The target, a PaaI family thioesterase from a Chloroflexota bacterium: MTKSEMQPRIQRLLEGEESTSAAWRWLGIKLLEAAPGRTLCVMPVTEEMRNHQGVCHGGFITALADSAMGSALATVLPEGERHMSFDLKLSLMRTVRVGETLRAEGTVLHAGRRTAVGECRLHVDGKLVATASGSFVVHRPEQTD

The starting design, a 63-residue minibinder: DLNAPRTHREIEKRLESEEVVDGRTIYTYRVVVEIRRGDRVMKRPFRVKIDENGNALLIRRLD

Predicted starting complex, target first:
């Protein structure tokens, strides 16, 4: 029986393991689905995310999008390879309010040896509220002999 | 204890469907995983789609 090639970290995130990053725990980000090159993350919008105009601050929406794209990349990167965001762009089309839940669908568009590109579509109640794109630097951990 | 080792095991696996897509068979399973840490036990259900070679095509948390 062929085994999944996804990084074990993705399995732990789906299971809700404590090993999720502190940022994910603080923001309430959860991974709900994974497939090769694609993930679904959710984030409930809390009072702490409210900006001065009473809606969700775009920075938190960007953090969710980054998480969705990064976890999508992890589904196709070999175990031990790391990725770090190089750039992130969010285009916000509808306001998002406290009490709503963002659903972020991360997709890998390109995964090369040193770079990767992802996109993310974000919905609230089935309506598209934002899109994001990002590029990432891919790095294999140094091996010591 | 939050530092207790975590273990997990599959406690249920049920084939829900199979379908042919572009000449390939895709199996859909319901899988329940039991997760233990110290005295805490939780059960988490998943839907898993697997191709005929056993590669995971989708893993979806159901709760």
């Amino acid at each position: 029986m062929t085994k999944s090639e996804m990084q074990p970290r993705i399995q732990r995130l789906l299971e809700g393991e404590e090993s999720t990053s502190a940022a994910w725990r603080w923001l309430g980000i959860k991974l709900l689905e994974a497939a090769p090159g694609r993930t679904l993350c959710v984030m409930p919008v809390t009072e702490e995310m409210r900006n001065h105009q009473g809606v969700c601050h775009g920075g938190f929406i960007t953090a969710l999008a980054d998480s969705a794209m990064g976890s999508a990349l992890a589904t196709v990167l070999p175990e031990g390879e790391r990725h770090m965001s190089f750039d992130l762009k969010l285009s916000l089309m509808r306001t998002v309010r406290v009490g709503e839940t963002l659903r972020a669908e991360g997709t890998v568009l390109h995964a090369g040896r040193r770079t990767a590109v992802g996109e993310c579509r974000l919905h609230v109640d089935g309506k598209l509220v934002a899109t994001a794109s990002g590029s990432f630097v891919v790095h294999r951990p140094e091996q010591t002999d | 204890d939050l530092n207790a080792p975590r273990t997990h095991r599959e406690i249920e696996k049920r084939l829900e469907s199979e379908e042919v897509v572009d000449g390939r068979t895709i199996y859909t399973y319901r899988v329940v995983v039991e997760i233990r840490r110290g005295d805490r036990v939780m059960k988490r259900p998943f839907r898993v789609k697997i191709d005929e070679n056993g590669n995971a095509l989708l893993i979806r948390r159901l709760d």

The site joined a helix end and the loop after it to a nearby strand. Binder strand 4 paired with that strand through backbone hydrogen bonds from Ile59 to target Ala34 and from Arg61 to target Leu32, while binder Arg60 formed a salt bridge with target Glu33. The binder's Ile35, Arg44, Phe46 and Ile59 gathered around target Leu14 and Glu15 in the helix, and its Arg6 paired with Glu17 in the target loop. All structures and effects described here came from comparing computed predictions, and none was measured.

Adding His8Val and Leu58Lys to the starting binder was predicted to make binding weaker. Both positions had only grazed the target. Val8 now rested against target Glu15, and Lys58 lay along target Glu33 and Ala35, forming a salt bridge with the glutamate. These added contacts did not explain the decline.

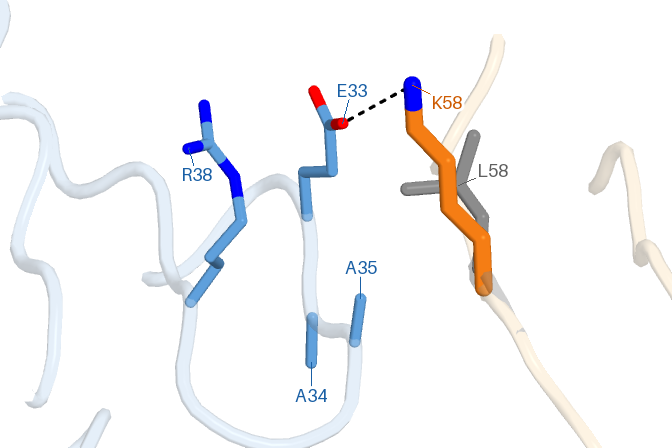
Leu58Lys is shown with the old side chain in gray, the new one in orange, and target Glu33, Ala34, Ala35 and Arg38 in blue. In every panel, a dashed line is a polar contact in that particular model; a bond that most other predictions lack is treated as absent in the text.

The Gly54Ala, Ala56Thr and Arg61Met mutant was expected to be less able to bind. The two loop residues had been peripheral, whereas Arg61 had met target Leu32 through both packing and a backbone bond. The mutant could not be placed reliably, so its contacts were unknown.

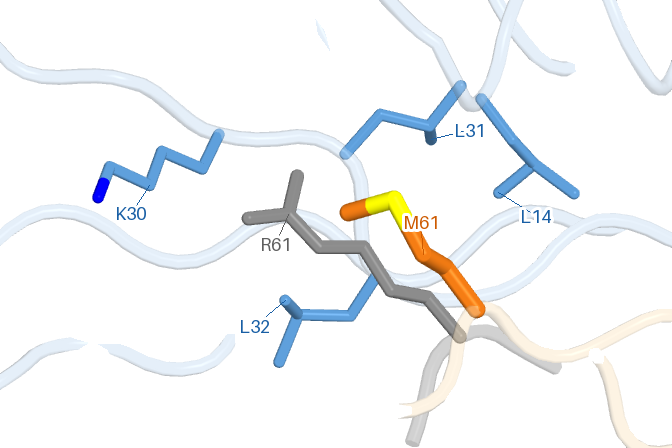
Arg61Met is shown beside target Leu14, Lys30, Leu31 and Leu32.

For Arg44Tyr with Phe46Met, both in strand 3, the computed verdict was an impaired binder. Arg44 had hydrogen-bonded to the backbone of target Glu15, and Phe46 had covered target Leu14 and Glu15. No dependable complex emerged, perhaps because two contacts with the helix were disturbed at once.

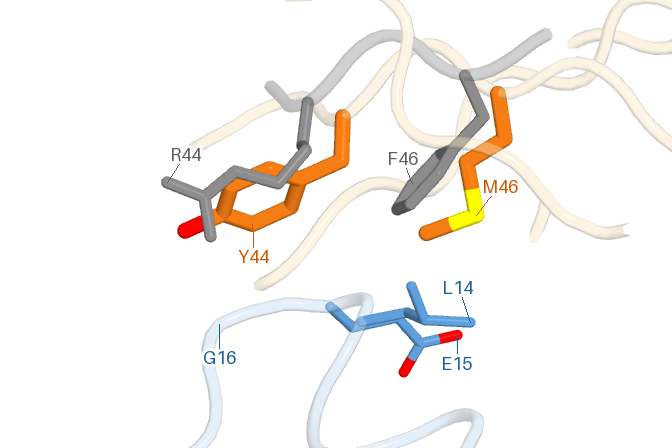
Arg44Tyr and Phe46Met are shown with target Leu14, Glu15 and Gly16.

Ile35Asn, Arg44Tyr and Gly54Leu together had no clear effect on predicted binding. The binder shifted, with Asn35 and His8 hydrogen-bonding to target Glu15 and Tyr44 to target Glu17, while Leu54 found no lasting partner. Packing was lost between binder Phe46 and target Glu15 and between binder Arg61 and target Leu32, which may have offset the gains. The starting design remained the running best.

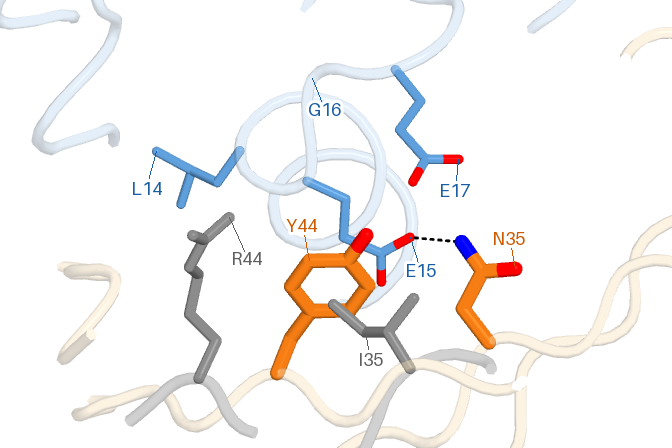
Arg44Tyr and Ile35Asn are shown near target Leu14 through Glu17.

Introducing Leu58Phe, Ile59Val and Arg60Lys into strand 4 was predicted to leave binding about the same. Phe58 leaned on target Glu33, Val59 kept the backbone bond while touching target Met6 and Leu14, and Lys60 preserved the salt bridge. Binder Arg61 came near the like charge of target Lys30. The strand's essential chemistry seemed intact, but the mutations were not kept.

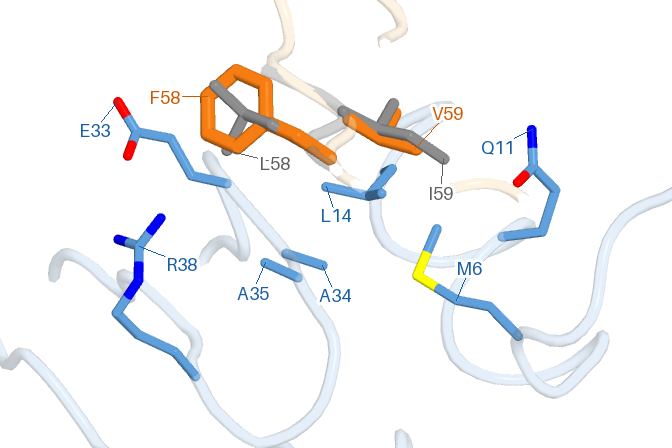
Ile59Val and Leu58Phe are shown among target residues including Met6, Leu14, Glu33 and Ala34.

The His8Gln, Phe46Ile and Asn53Leu mutant was modelled as less able to bind the target. Of the replaced residues, only Phe46 had made substantial contact, with target Leu14 and Glu15. Isoleucine branches close to the backbone and may have fitted that surface poorly, although there was no trustworthy structure to check.

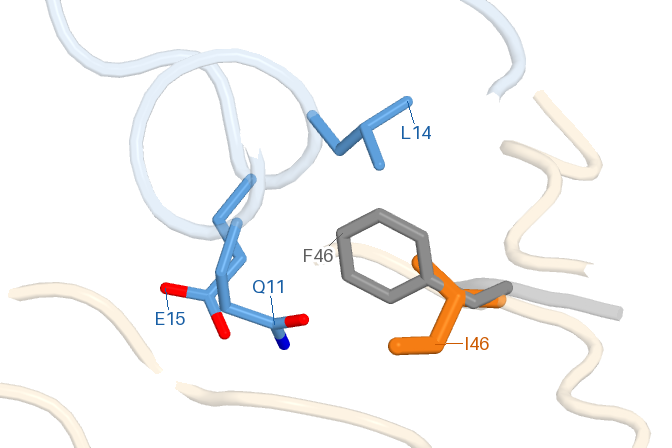
Phe46Ile is shown with target Gln11, Leu14 and Glu15.

The prediction for Arg6Lys, Phe46Ala and Leu57Met was a severely impaired binder. Arg6 had paired with target Glu17, and Leu57 had only brushed target Ala35 and Pro36. The new arrangement was uncertain. Alanine could hardly cover the target helix as Phe46 had, making it a plausible but unproven cause.

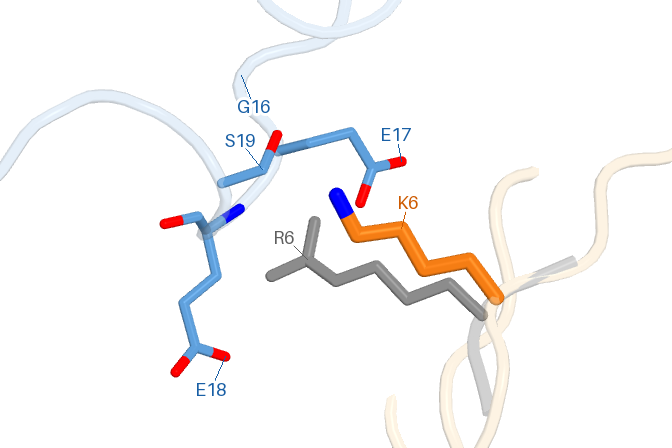
Arg6Lys is shown near target Gly16 through Ser19, with the mutant laid onto the earlier design's pose.

Asn55Ala with Arg61Ile weakened predicted binding. Asn55 had skimmed target Lys3, while Arg61 had held target Leu32. Again no reliable complex resulted. Isoleucine can make the same backbone bond, so this and the earlier methionine mutant suggested a role for the arginine side chain, though neither tested it alone.

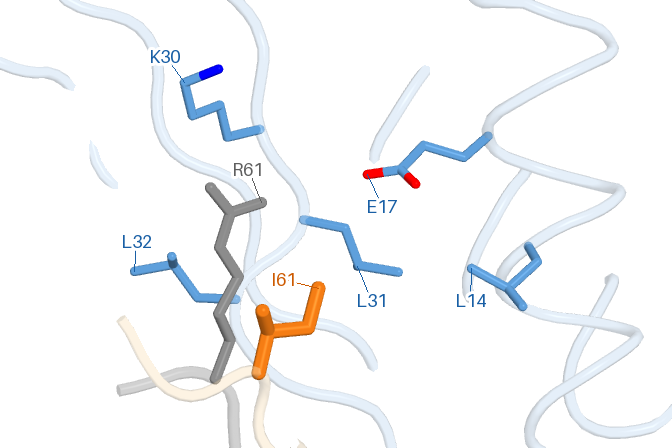
Arg61Ile is shown with target Leu14, Glu17 and Lys30 through Leu32.

Adding Leu58Arg, Ile59Val and Arg60Leu was expected to make binding weaker. The mutant's position on the target was unresolved. Val59 had already appeared in a neutral mutant, so suspicion fell more on the other two, particularly Leu60, which could not replace the salt bridge to target Glu33.

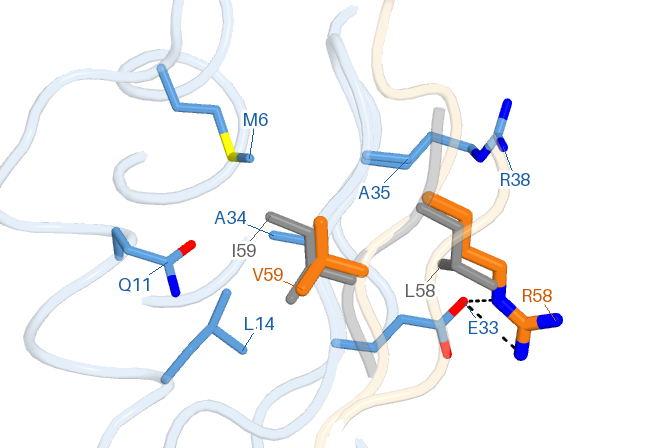
Ile59Val and Leu58Arg are shown among target residues including Leu14, Glu33, Ala34 and Arg38.

The His8Val, Val33Thr and Ala56Val mutant was predicted to be better able to bind. Val8 in strand 1 and Thr33 in strand 2 both settled against target Glu15, which their predecessors had scarcely reached. Val56 stayed peripheral, and binder Leu58 gained contact with target Glu33. A closer fit around the helix end may have helped, although Val8 had also appeared in a weaker mutant. All three mutations were carried forward in the new running best.

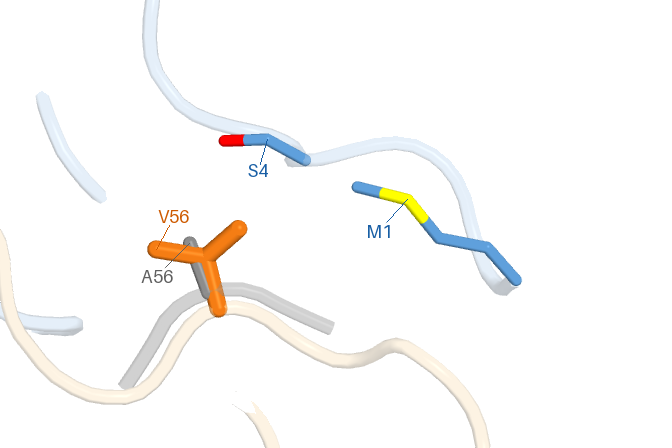
Ala56Val is shown with target Met1 and Ser4.

For Leu58Lys with Ile59Val, the modelled verdict was an impaired binder. Lys58 added a salt bridge to target Glu33 and contact with target Ala35, Val59 still met target Leu14 and Ala34, and binder Arg37 paired with target Glu17. The contacts offered no explanation, but for a second time an extra salt bridge from position 58 had accompanied a decline.

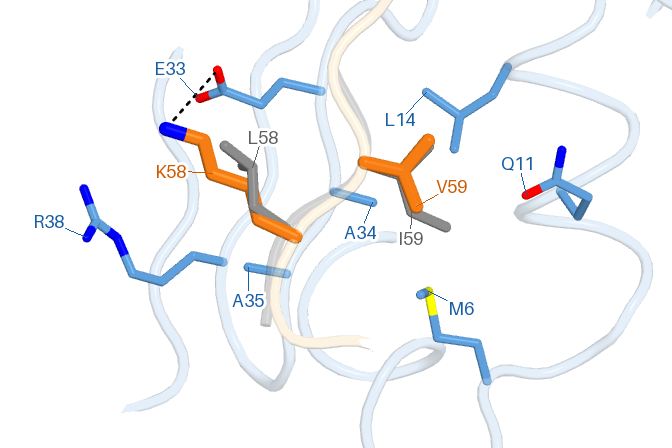
Ile59Val and Leu58Lys are shown among target residues including Leu14, Glu33, Ala34 and Ala35.

Phe46Leu with Arg60His improved predicted binding. Leu46 covered target Leu14 and Glu15 as the ring had, and His60 replaced the salt bridge to target Glu33 with a hydrogen bond. Binder Arg6 gave up salt bridges to target Glu15 and Glu17, instead bonding to the backbone of target Gly16 and lying against target Glu18. Binder Val8 also reached that glycine. The smaller leucine may have let the binder settle toward this loop. Both mutations entered the running best.

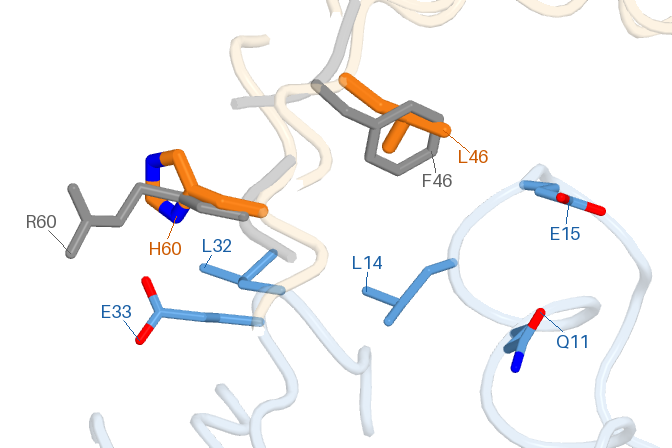
Phe46Leu and Arg60His are shown with target Gln11, Leu14, Glu15, Leu32 and Glu33.

Putting Ile35Trp, Leu46Met and Ile59Met into that design was predicted to make binding much weaker. The methionines kept their predecessors' partners, but Trp35 lost the isoleucine's contact with target Gly16. Binder Arg6 let go of target Gly16 and Glu18, and target Glu15 lost binder Val8 while gaining binder Arg44. The bulky tryptophan may have kept the loop from seating closely.

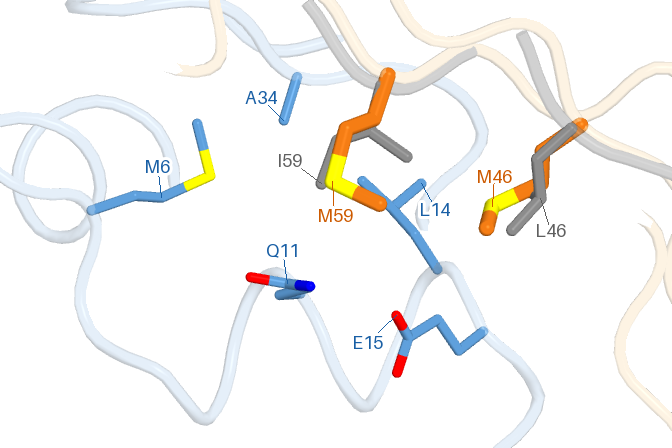
Ile59Met and Leu46Met are shown with target Met6, Gln11, Leu14, Glu15 and Ala34.

The Arg37Gln, Lys43Tyr and His60Arg mutant was expected to bind the target better. Arg60 restored the salt bridge to target Glu33, Gln37 gave up one to target Glu18, and position 43 had no persistent contact before or after. The restored charge pair may have helped, which would point to Leu46 as the source of the earlier gain, but no mutant isolated either. This became the running best.

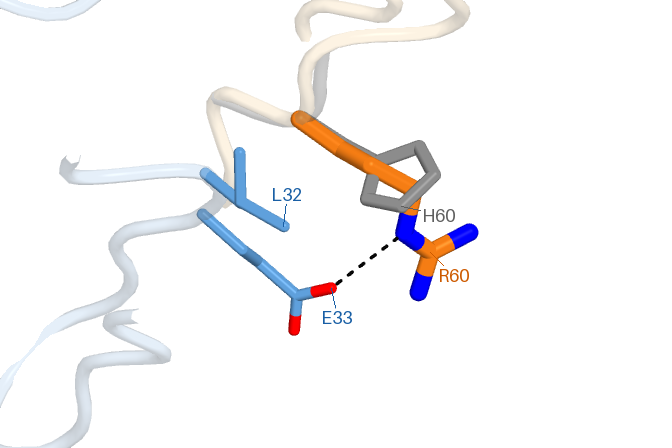
His60Arg is shown beside target Leu32 and Glu33.

For Leu46Phe, Asn53Thr and Leu57Val, the computed verdict was a greatly impaired binder. Thr53 and Val57 only grazed the target. Phe46 touched target Leu14 and Glu15, where Leu46 had by then met only the glutamate, and binder Ile35 and Arg44 resumed their starting contacts. Meanwhile binder Arg6 lost target Gly16 and Glu18, and binder Val8 lost the glycine too. This reversal supported the inference that position 46 influenced how the binder met the loop.

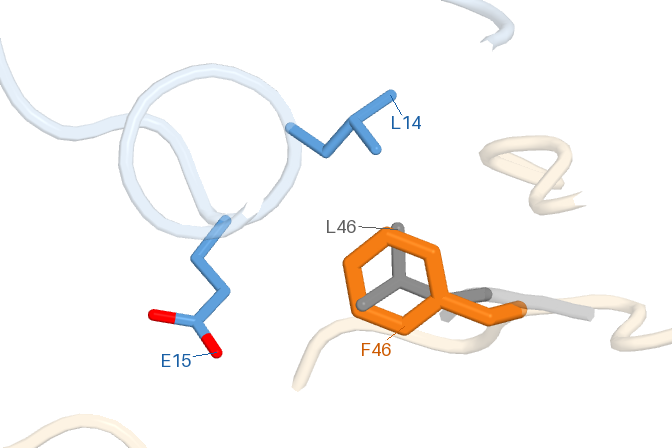
Leu46Phe is shown against target Leu14 and Glu15.

Leu46Phe, Val56Asn and Arg60Asn sharply weakened predicted binding. No credible placement was found. Val56 had been marginal, so likelier causes were the return of the ring beside target Glu15 and the short, neutral Asn60, which could not form a salt bridge with target Glu33.

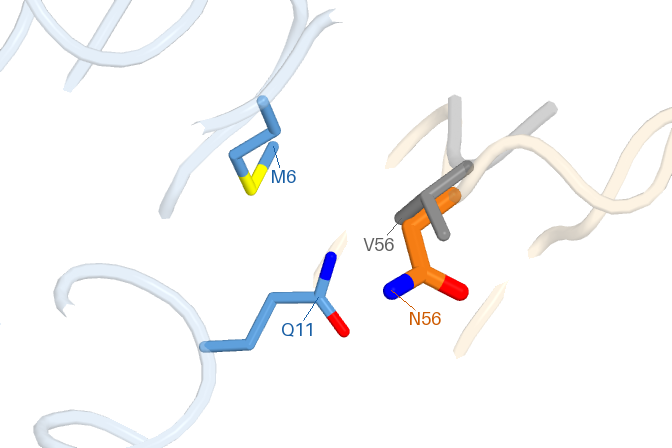
Val56Asn is shown near target Met6 and Gln11, with the mutant superimposed on the earlier design's pose.

Adding Leu57Phe, Leu58Ile and Arg60Gln was expected to make binding far weaker. Phe57 remained at the fringe, and Ile58 and Gln60 both still touched target Glu33, but the salt bridge was gone. Binder Val8 also lost target Glu15, while binder Asn55 gained target Lys3. Packing alone at position 60 appeared a poor substitute for a charge pair.

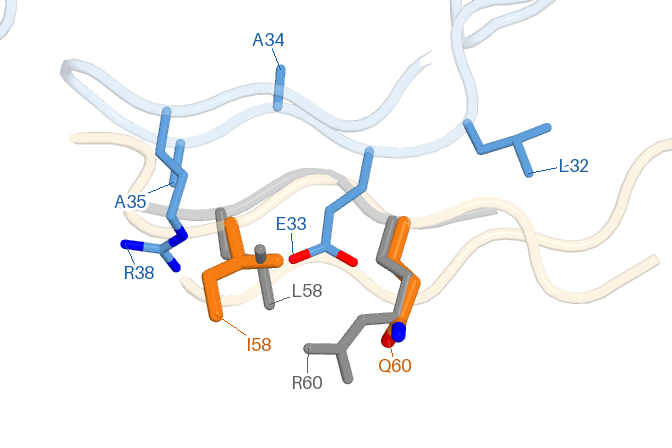
Leu58Ile and Arg60Gln are shown with target Leu32 through Ala35 and Arg38.

The Arg6Tyr, Leu57Met and Leu58Gly mutant was predicted to be much less able to bind. Its contacts could not be established. Tyrosine may have failed to reproduce the arginine's hold on target Gly16 and Glu18, while glycine removed a side chain that had met target Glu33 and may have loosened strand 4.

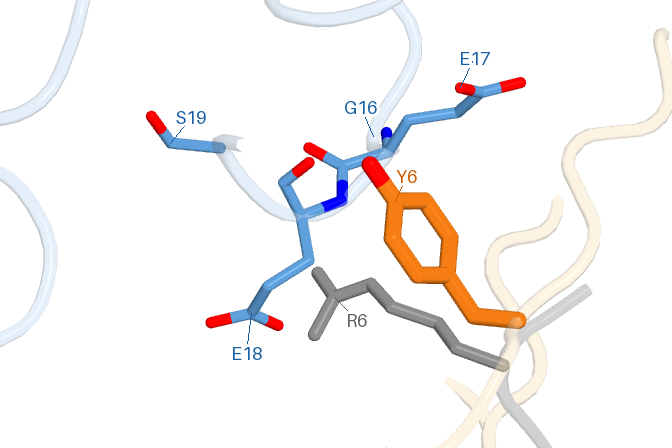
Arg6Tyr is shown near target Gly16 through Ser19, with the mutant overlaid on the earlier design's pose.

The best design overall carried His8Val, Val33Thr, Arg37Gln, Lys43Tyr, Phe46Leu and Ala56Val, with Arg60 restored: DLNAPRTVREIEKRLESEEVVDGRTIYTYRVVTEIRQGDRVMYRPLRVKIDENGNVLLIRRLD

It was predicted to bind far better than the starting design, and its interface was modelled with confidence.

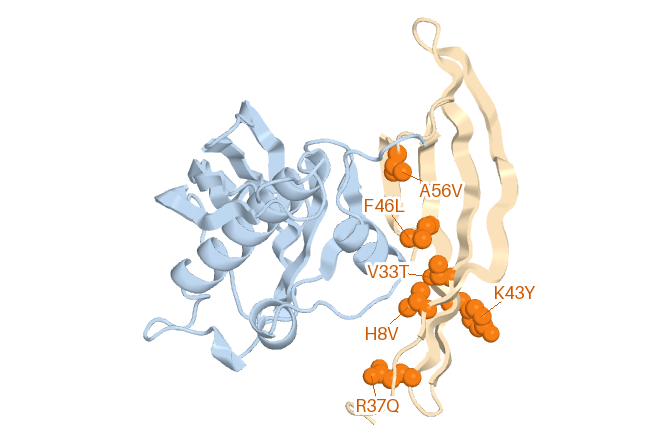
The whole final complex is shown with the target in pale blue, the binder in pale orange, and side chains that differ from the start as orange spheres.

The predictions favored a binder that paired with the target strand while fitting closely around the helix end and loop. Along the strand, binder Ile59 and Arg61 supplied backbone bonds to target Ala34 and Leu32, and both lay against target Leu14. Target Glu33 was best served by leucine at binder position 58 and a long, positive side chain at 60, although a hydrogen-bonding histidine was tolerated there.

Around target Glu15 and Gly16, the predictions favored the binder's compact Val8, Thr33, Ile35 and Leu46. They also favored hydrogen bonds to the target backbone, from Thr33 to target Glu15, Arg44 to target Leu13 and Leu14, and Arg6 to target Gly16. A helix end exposes carbonyl groups, which plausibly suited such donors.

The binder changes to avoid were replacing Leu46, putting tryptophan at 35, replacing Arg6 or Arg61, placing a positive charge or glycine at 58, and using leucine or a neutral amide at 60. Because every mutant combined mutations, each of these preferences remained an inference from the predicted pattern.